Mutating a minibinder against a DUF4177 domain-containing protein

The binder covered a mixed surface on its target, a DUF4177 domain-containing protein from Gammaproteobacteria. A glutamate-rich helix with an exposed leucine lay beside strands bearing tryptophan and phenylalanine, bordered by loops with accessible backbone groups. The binder, 70 residues long, laid two helices across this surface.

Target sequence: MMYLVLEVQSTEHTDKCGQLNAWVNVPTHTAAMEILHEELSLEGWALINVVESNTTDETDYFPPCTSLDAFNEAKRGLLALRFL

Starting binder sequence: SPETQAFIDDSYDTLAPLKPLRRALAAYLKANPGGEEADEKRKLEGEVVQRMNEVSNAAFDVFYEEKAKQ

The predicted pose of the binder on its target:
Amino acid sequence: MMYLVLEVQSTEHTDKCGQLNAWVNVPTHTAAMEILHEELSLEGWALINVVESNTTDETDYFPPCTSLDAFNEAKRGLLALRFL
Amino acid sequence: SPETQAFIDDSYDTLAPLKPLRRALAAYLKANPGGEEADEKRKLEGEVVQRMNEVSNAAFDVFYEEKAKQ
Repeated sequence: MMYLVLEVQSTEHTDKCGQLNAWVNVPTHTAAMEILHEELSLEGWALINVVESNTTDETDYFPPCTSLDAFNEAKRGLLALRFL
Repeated sequence: SPETQAFIDDSYDTLAPLKPLRRALAAYLKANPGGEEADEKRKLEGEVVQRMNEVSNAAFDVFYEEKAKQ
């Protein structure tokens, strides 16, 4: 599973920028980036920078935690996004 | 605030099922670009995307408004 910290910009209001945590259920950074560009645009965000990109697995999480909930959402689907 | 966090969490819960629905519609349209139901599925996909955008942007505004107070 890929875990990333992203900087994003609103496509409607270019002065609106923020950060997202992303969990993407793919094995590589390149595959995650292809998915993220499309999925962010559907929510009105453009990807402007990748602050962090790492692999992660379930053993990195100690329940109960909200990060494990996001990890499991991505594991069941394709991805999970959380404002940072 | 607990109220702000609950709103943001509810936003994530709303978005979660919309993502696979949008992907299923896109997959149908890719396989059936000229099919009888294609126009209806394109309209539905657009409505789903609009809802995803609206929910995400509302949650952003609430999240960053609260963060700016801190």

All structures were modelled, and computation rather than measurement decided whether a mutation strengthened, weakened or maintained binding. Each mutant was made from, and compared with, the best design so far, called the template. Mutations always refer to binder positions.

1. F63Y ranked far worse than the starting design. Phe63, on the binder's second helix, had rested against the target's Phe83 and Leu84, and with tyrosine no reliable binding arrangement was found. The only addition was a hydroxyl, which may have been hard to accommodate in that nonpolar contact.

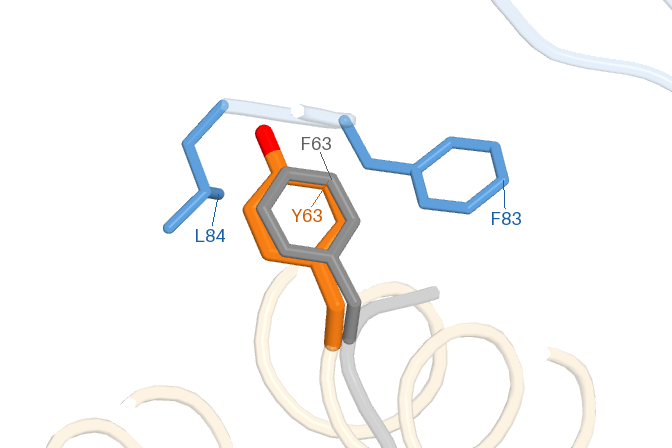
F63Y is shown near the target's Phe83 and Leu84, with the old side chain in gray, the new one in orange and target residues in blue. Throughout, dashed lines are the polar contacts of just the one model drawn; a bond that most other predictions lack is treated as absent in the text.

2. N57I was expected to be a far weaker binder. Asn57, on the second helix, had hydrogen-bonded to the backbone of the target's Glu43, which an isoleucine side chain cannot do. The mutant could not be placed with confidence, however, so the cause remained uncertain.

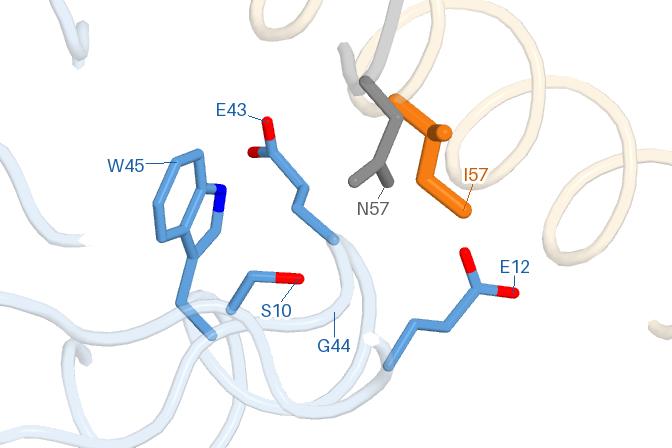
N57I is shown with the target's Ser10, Glu12, Glu43, Gly44 and Trp45.

3. With Y12W, the design ranked far worse. Tyr12, on the first helix, had lain against the target's Arg82 and Phe83 and hydrogen-bonded to the Phe83 backbone. Tryptophan is bulkier and lacks the hydroxyl, a plausible mismatch, though no dependable complex emerged to confirm it.

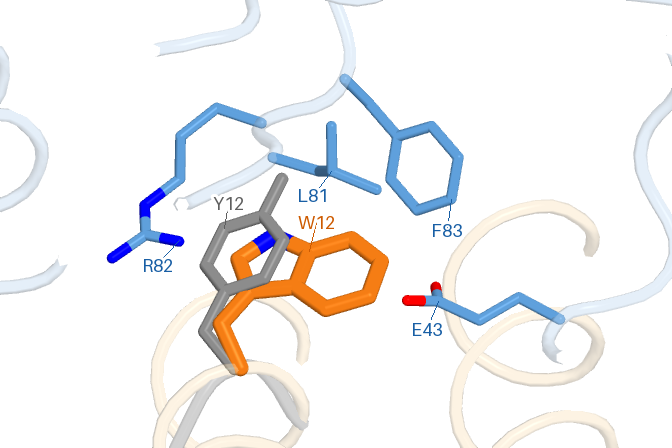
Y12W is laid onto the earlier design's pose, beside the target's Leu81, Arg82 and Phe83.

4. N53K ranked better and became the template. On the second helix, Asn53 had touched only the target's Glu43, whereas lysine extended along Leu42, Glu43 and Gly44. A longer, positive side chain probably suited this acidic area. The cost was that binder Met52 left target Leu42, and binder Asn57 lost its backbone hydrogen bond.

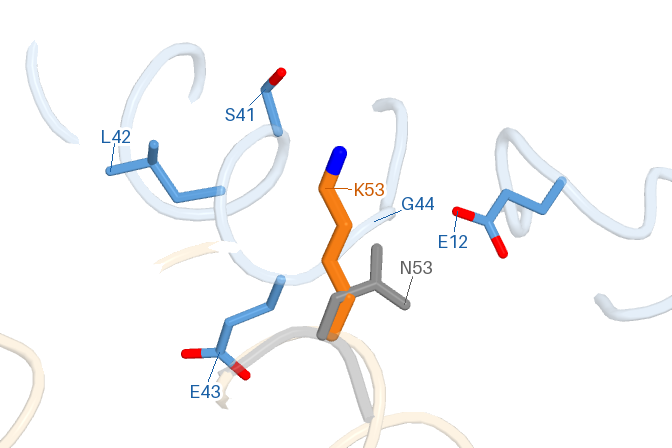
N53K is shown with the target's Leu42, Glu43 and Gly44.

5. The double mutant S56E/F60Y ranked far worse. Ser56, on the second helix, had hydrogen-bonded to the target's Glu43 and Trp45. Glutamate kept the bond to Trp45 but brought a negative charge close to Glu43. A turn away, Tyr60 retained phenylalanine's packing against target Lys16, Cys17, Trp45 and Phe83 and added a bond to the Cys17 backbone. Binder Lys53 gained a salt bridge to target Glu12, but both it and Val49 left target Leu42. Charge repulsion was a likely contributor, although this pair could not apportion the blame.

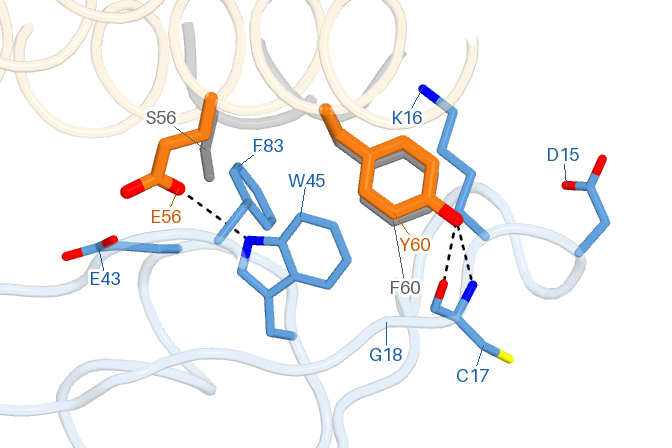
S56E/F60Y is shown with the target's Lys16, Cys17, Glu43, Trp45 and Phe83.

6. L15Y was predicted to bind far more weakly. Leu15, on the first helix, had sat against the target's Glu43. A large, rigid ring may not have fitted there, but the modelled complex was too uncertain to tell.

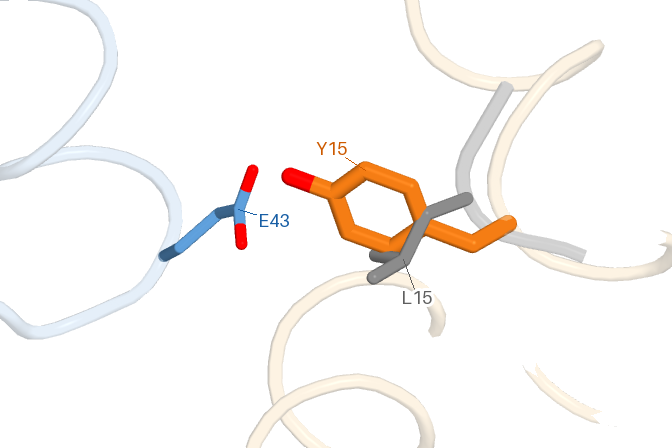
L15Y is overlaid on the earlier design's pose, next to the target's Glu43.

7. K19R was expected to be a stronger binder and was carried forward. Lys19, on the first helix, had formed a salt bridge with the target's Glu43. Arginine kept it, bridged to Glu73 as well, and leaned on Leu79 and Leu81. Its broad guanidinium group seemed well suited to spanning the acids. Nearby, binder Ala16 met target Glu73 and binder Arg23 bonded to the backbone of target Gly77, while binder Lys53 left target Gly44.

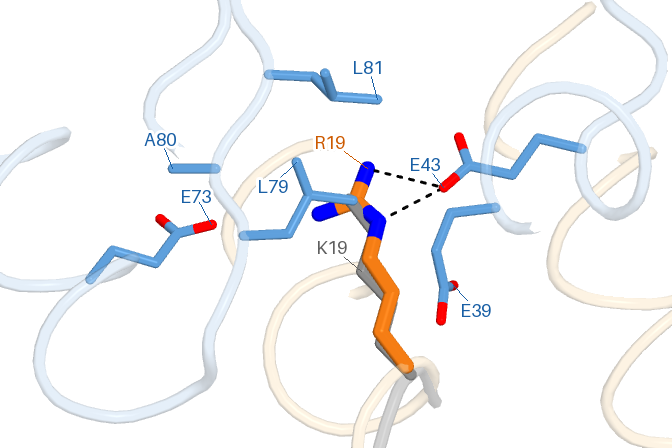
K19R is shown among the target's Glu43, Glu73, Leu79 and Leu81.

8. R22K ranked worse. In the template, Arg22 on the first helix paired with the target's Glu39 and rested on Leu42. Lysine still touched Leu42 but paired with Glu38 instead, and binder Arg23 also lost its bridge to Glu39. Keeping the charge was apparently insufficient when it no longer met the same partner.

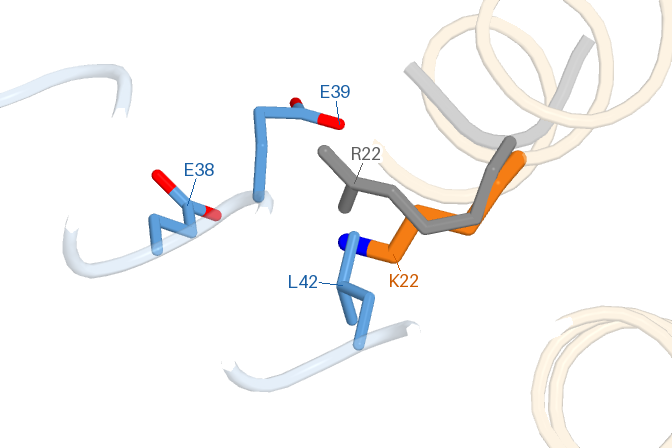
R22K is shown with the target's Glu38, Glu39 and Leu42.

9. I8Y/F63M gave a design expected to be a far weaker binder. Position 8, on the first helix, made no lasting target contact with either side chain. Met63 still reached the target's Phe83 but no longer Leu84. The lost aromatic packing was the visible suspect, though an effect of Tyr8 could not be excluded.

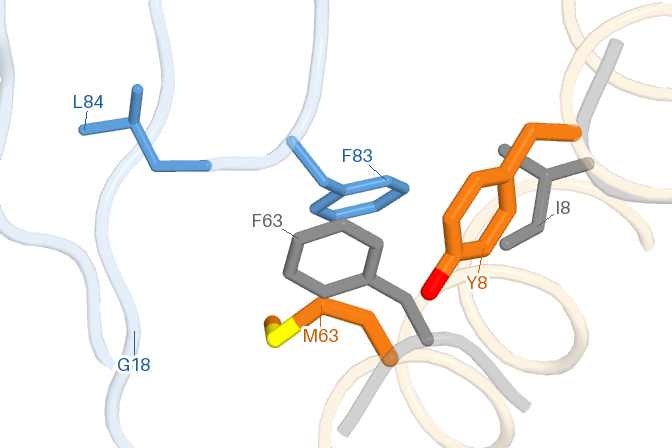
I8Y/F63M is shown with the target's Gly18, Phe83 and Leu84.

10. R23S ranked far worse. From the first helix, Arg23 had formed a salt bridge with the target's Glu39, bonded to the Gly77 backbone and lain against Leu78. Serine, presumably too short, kept none of these. A new bridge from binder Arg22 to target Glu38 did not make up the difference.

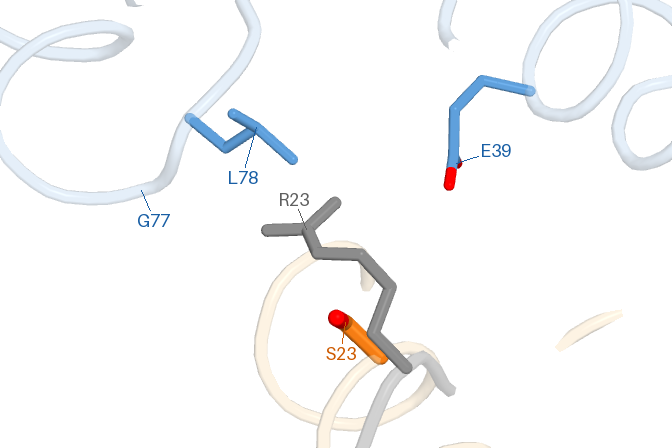
R23S is shown with the target's Glu39, Gly77 and Leu78.

11. M52S left the ranking about the same and was not kept. Met52, on the second helix, had pressed against the target's Glu43, whereas serine only grazed Leu42 and Glu43. Binder Ser56 lost its hold on Glu43, and binder Lys53 regained target Gly44. The methionine's bulk therefore appeared dispensable.

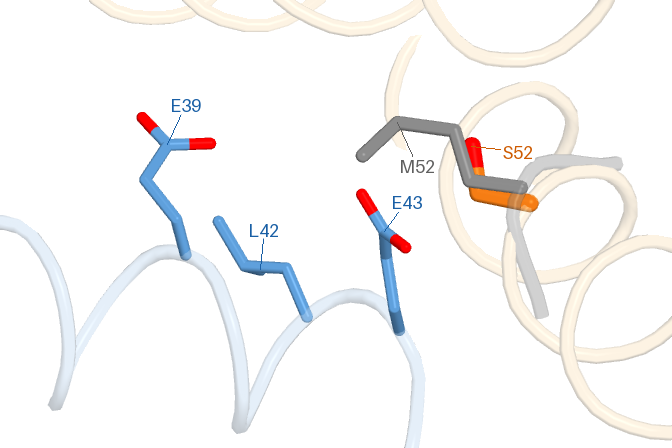
M52S is shown with the target's Glu39, Leu42 and Glu43.

12. For V49W, far weaker binding was predicted. Val49, on the second helix, had made a nonpolar contact with the target's Leu42. Tryptophan yielded no trustworthy complex, perhaps because its large ring system crowded a space suited to a small side chain.

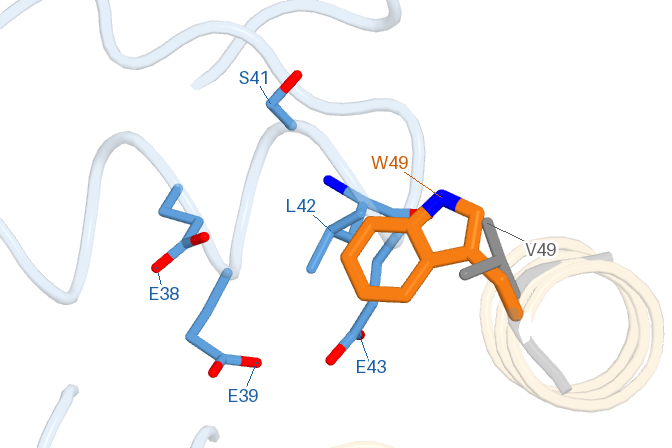
V49W is laid onto the earlier design's pose, near the target's Glu38, Ser41 and Leu42.

13. R19M/R23N ranked far worse. The two arginines had together engaged the target's Glu39, Glu43 and Glu73, and without them the binder found no convincing position. Neutral replacements cannot form those salt bridges, which probably mattered, although each mutation's share was unknown.

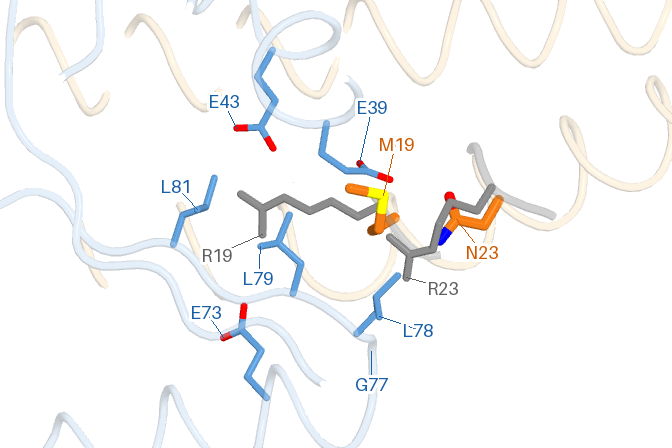
R19M/R23N is overlaid on the earlier design's pose, with the target's Glu39, Glu43, Glu73 and Leu78.

14. Combined on the current template, Y12W/N57I ranked worse. Trp12 covered the target's Leu81, Arg82 and Phe83 but lacked tyrosine's backbone hydrogen bond. Ile57 touched target Glu12, whereas Asn57 had by now only skimmed the surface. Contacts shifted elsewhere too: binder Asp61 gained a bond to target His13, for example, while binder Ser56 and Phe60 let go of target Trp45 and Cys17, respectively. The new contacts seemed not to repay those lost.

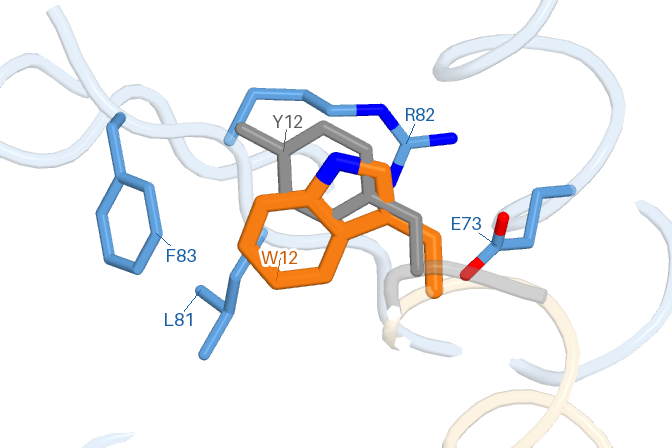
The Y12W mutation is shown with the target's Glu73, Leu81, Arg82 and Phe83.

15. S56E alone was expected to be a weaker binder. Glu56 again bonded to the target's Trp45 while sitting near the like-charged Glu43. Binder Arg19 lost its bridge to target Glu73, and binder Val49 and Lys53 left target Leu42, although Lys53 paired with target Glu12. This supported repulsion as a factor in mutant 5, whose larger drop involved both F60Y and a different template.

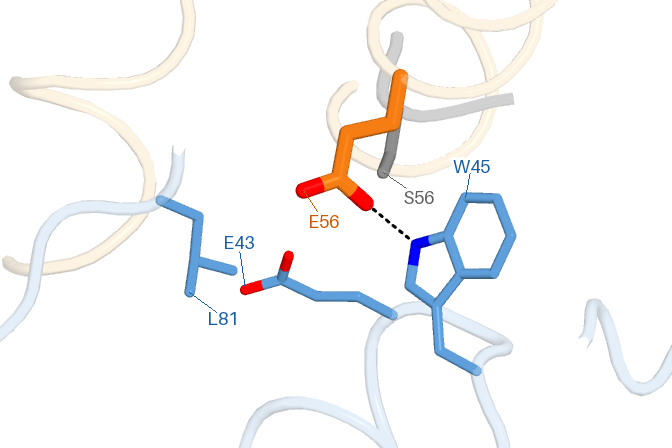
S56E is shown with the target's Glu43, Trp45 and Leu81.

16. N57L/Y64Q ranked better, and both mutations entered the template. On the second helix, Asn57 had been making only glancing contacts, and Tyr64, though engaged in the starting design, no longer held any steadily. Leu57 now nestled against the target's His13, and Gln64 hydrogen-bonded to the backbone of target Cys17. Either or both could explain the gain. Leucine favors helices more than the beta-branched isoleucine does, a possible reason for the contrast with the N57I mutants, but it was never tested alone.

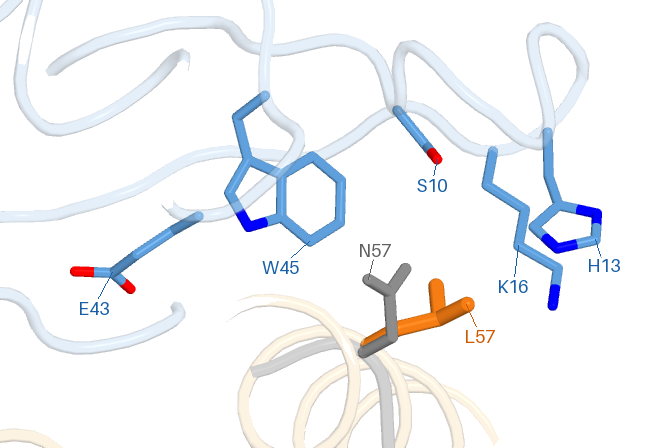
The N57L mutation is shown with the target's Ser10, His13, Lys16, Glu43 and Trp45.

17. R19N was predicted to be a far weaker binder. Asparagine merely brushed the target's Glu39 and Glu43, giving up arginine's salt bridges and its packing against target Leu79 and Leu81. The contacts that binder Ala16 and Arg23 had gained with K19R also vanished. Both charge and reach appeared to matter here.

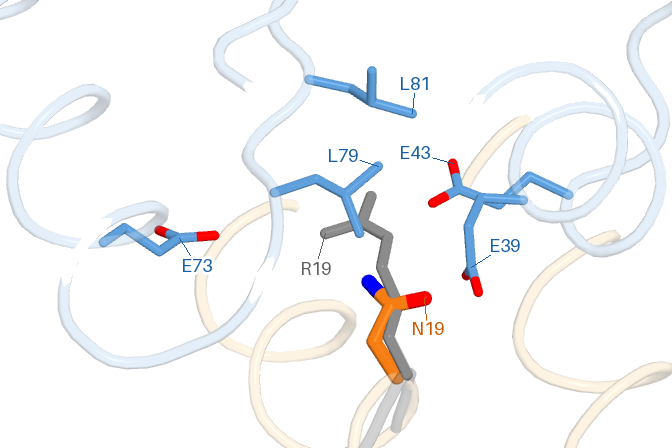
R19N is shown with the target's Glu39, Glu43, Glu73, Leu79 and Leu81.

18. V48I ranked about level with the template, which was retained. Neither side chain at this second-helix position made lasting contact with the target. Binder Met52 regained a contact with target Leu42, to no evident benefit.

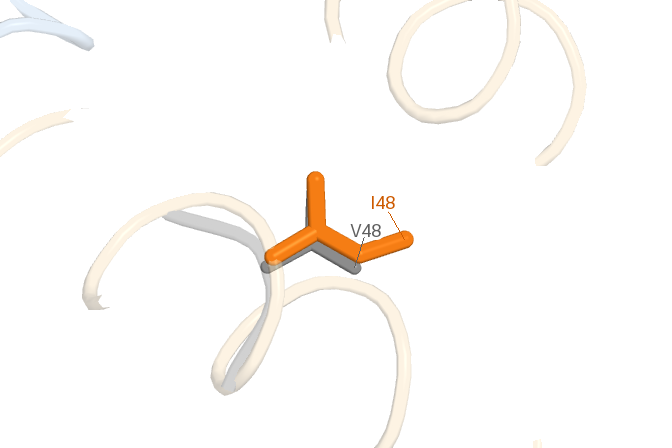
V48I is shown with no target residue close enough to be drawn.

The best design overall was mutant 16, which carried K19R/N53K/N57L/Y64Q. It ranked far better than the start, and its interface was predicted with confidence.

Final binder sequence: SPETQAFIDDSYDTLAPLRPLRRALAAYLKANPGGEEADEKRKLEGEVVQRMKEVSLAAFDVFQEEKAKQ

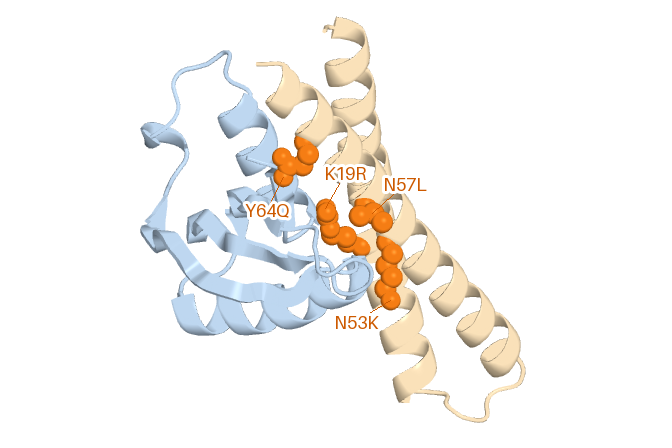
The whole final complex is shown with the target in pale blue, the binder in pale orange and the side chains that differ from the start as orange spheres.

On the binder's first helix, the predictions favored arginines at 19, 22 and 23, which paired with the target's Glu39, Glu43 and Glu73 while resting on nearby leucines. They also favored Tyr12, which combined packing with a bond to the backbone of target Phe83.

On the second helix, they favored compact Val49 and long, positive Lys53 against target Leu42, and small, neutral Ser56 bonding to target Glu43 and Trp45. Binder Phe60 and Phe63 supplied aromatic packing around target Phe83, and Leu57 with Gln64 was favored as a pair. Binder Asp61 and Lys67 made polar contacts with target Lys16 and the Leu84 backbone but were never varied, while positions 48 and 52 tolerated the changes tried.

The predictions argued against shortening or neutralizing the arginines, placing an acid beside target Glu43, adding bulk at binder positions 12, 15 or 49, and giving Phe63 a hydroxyl.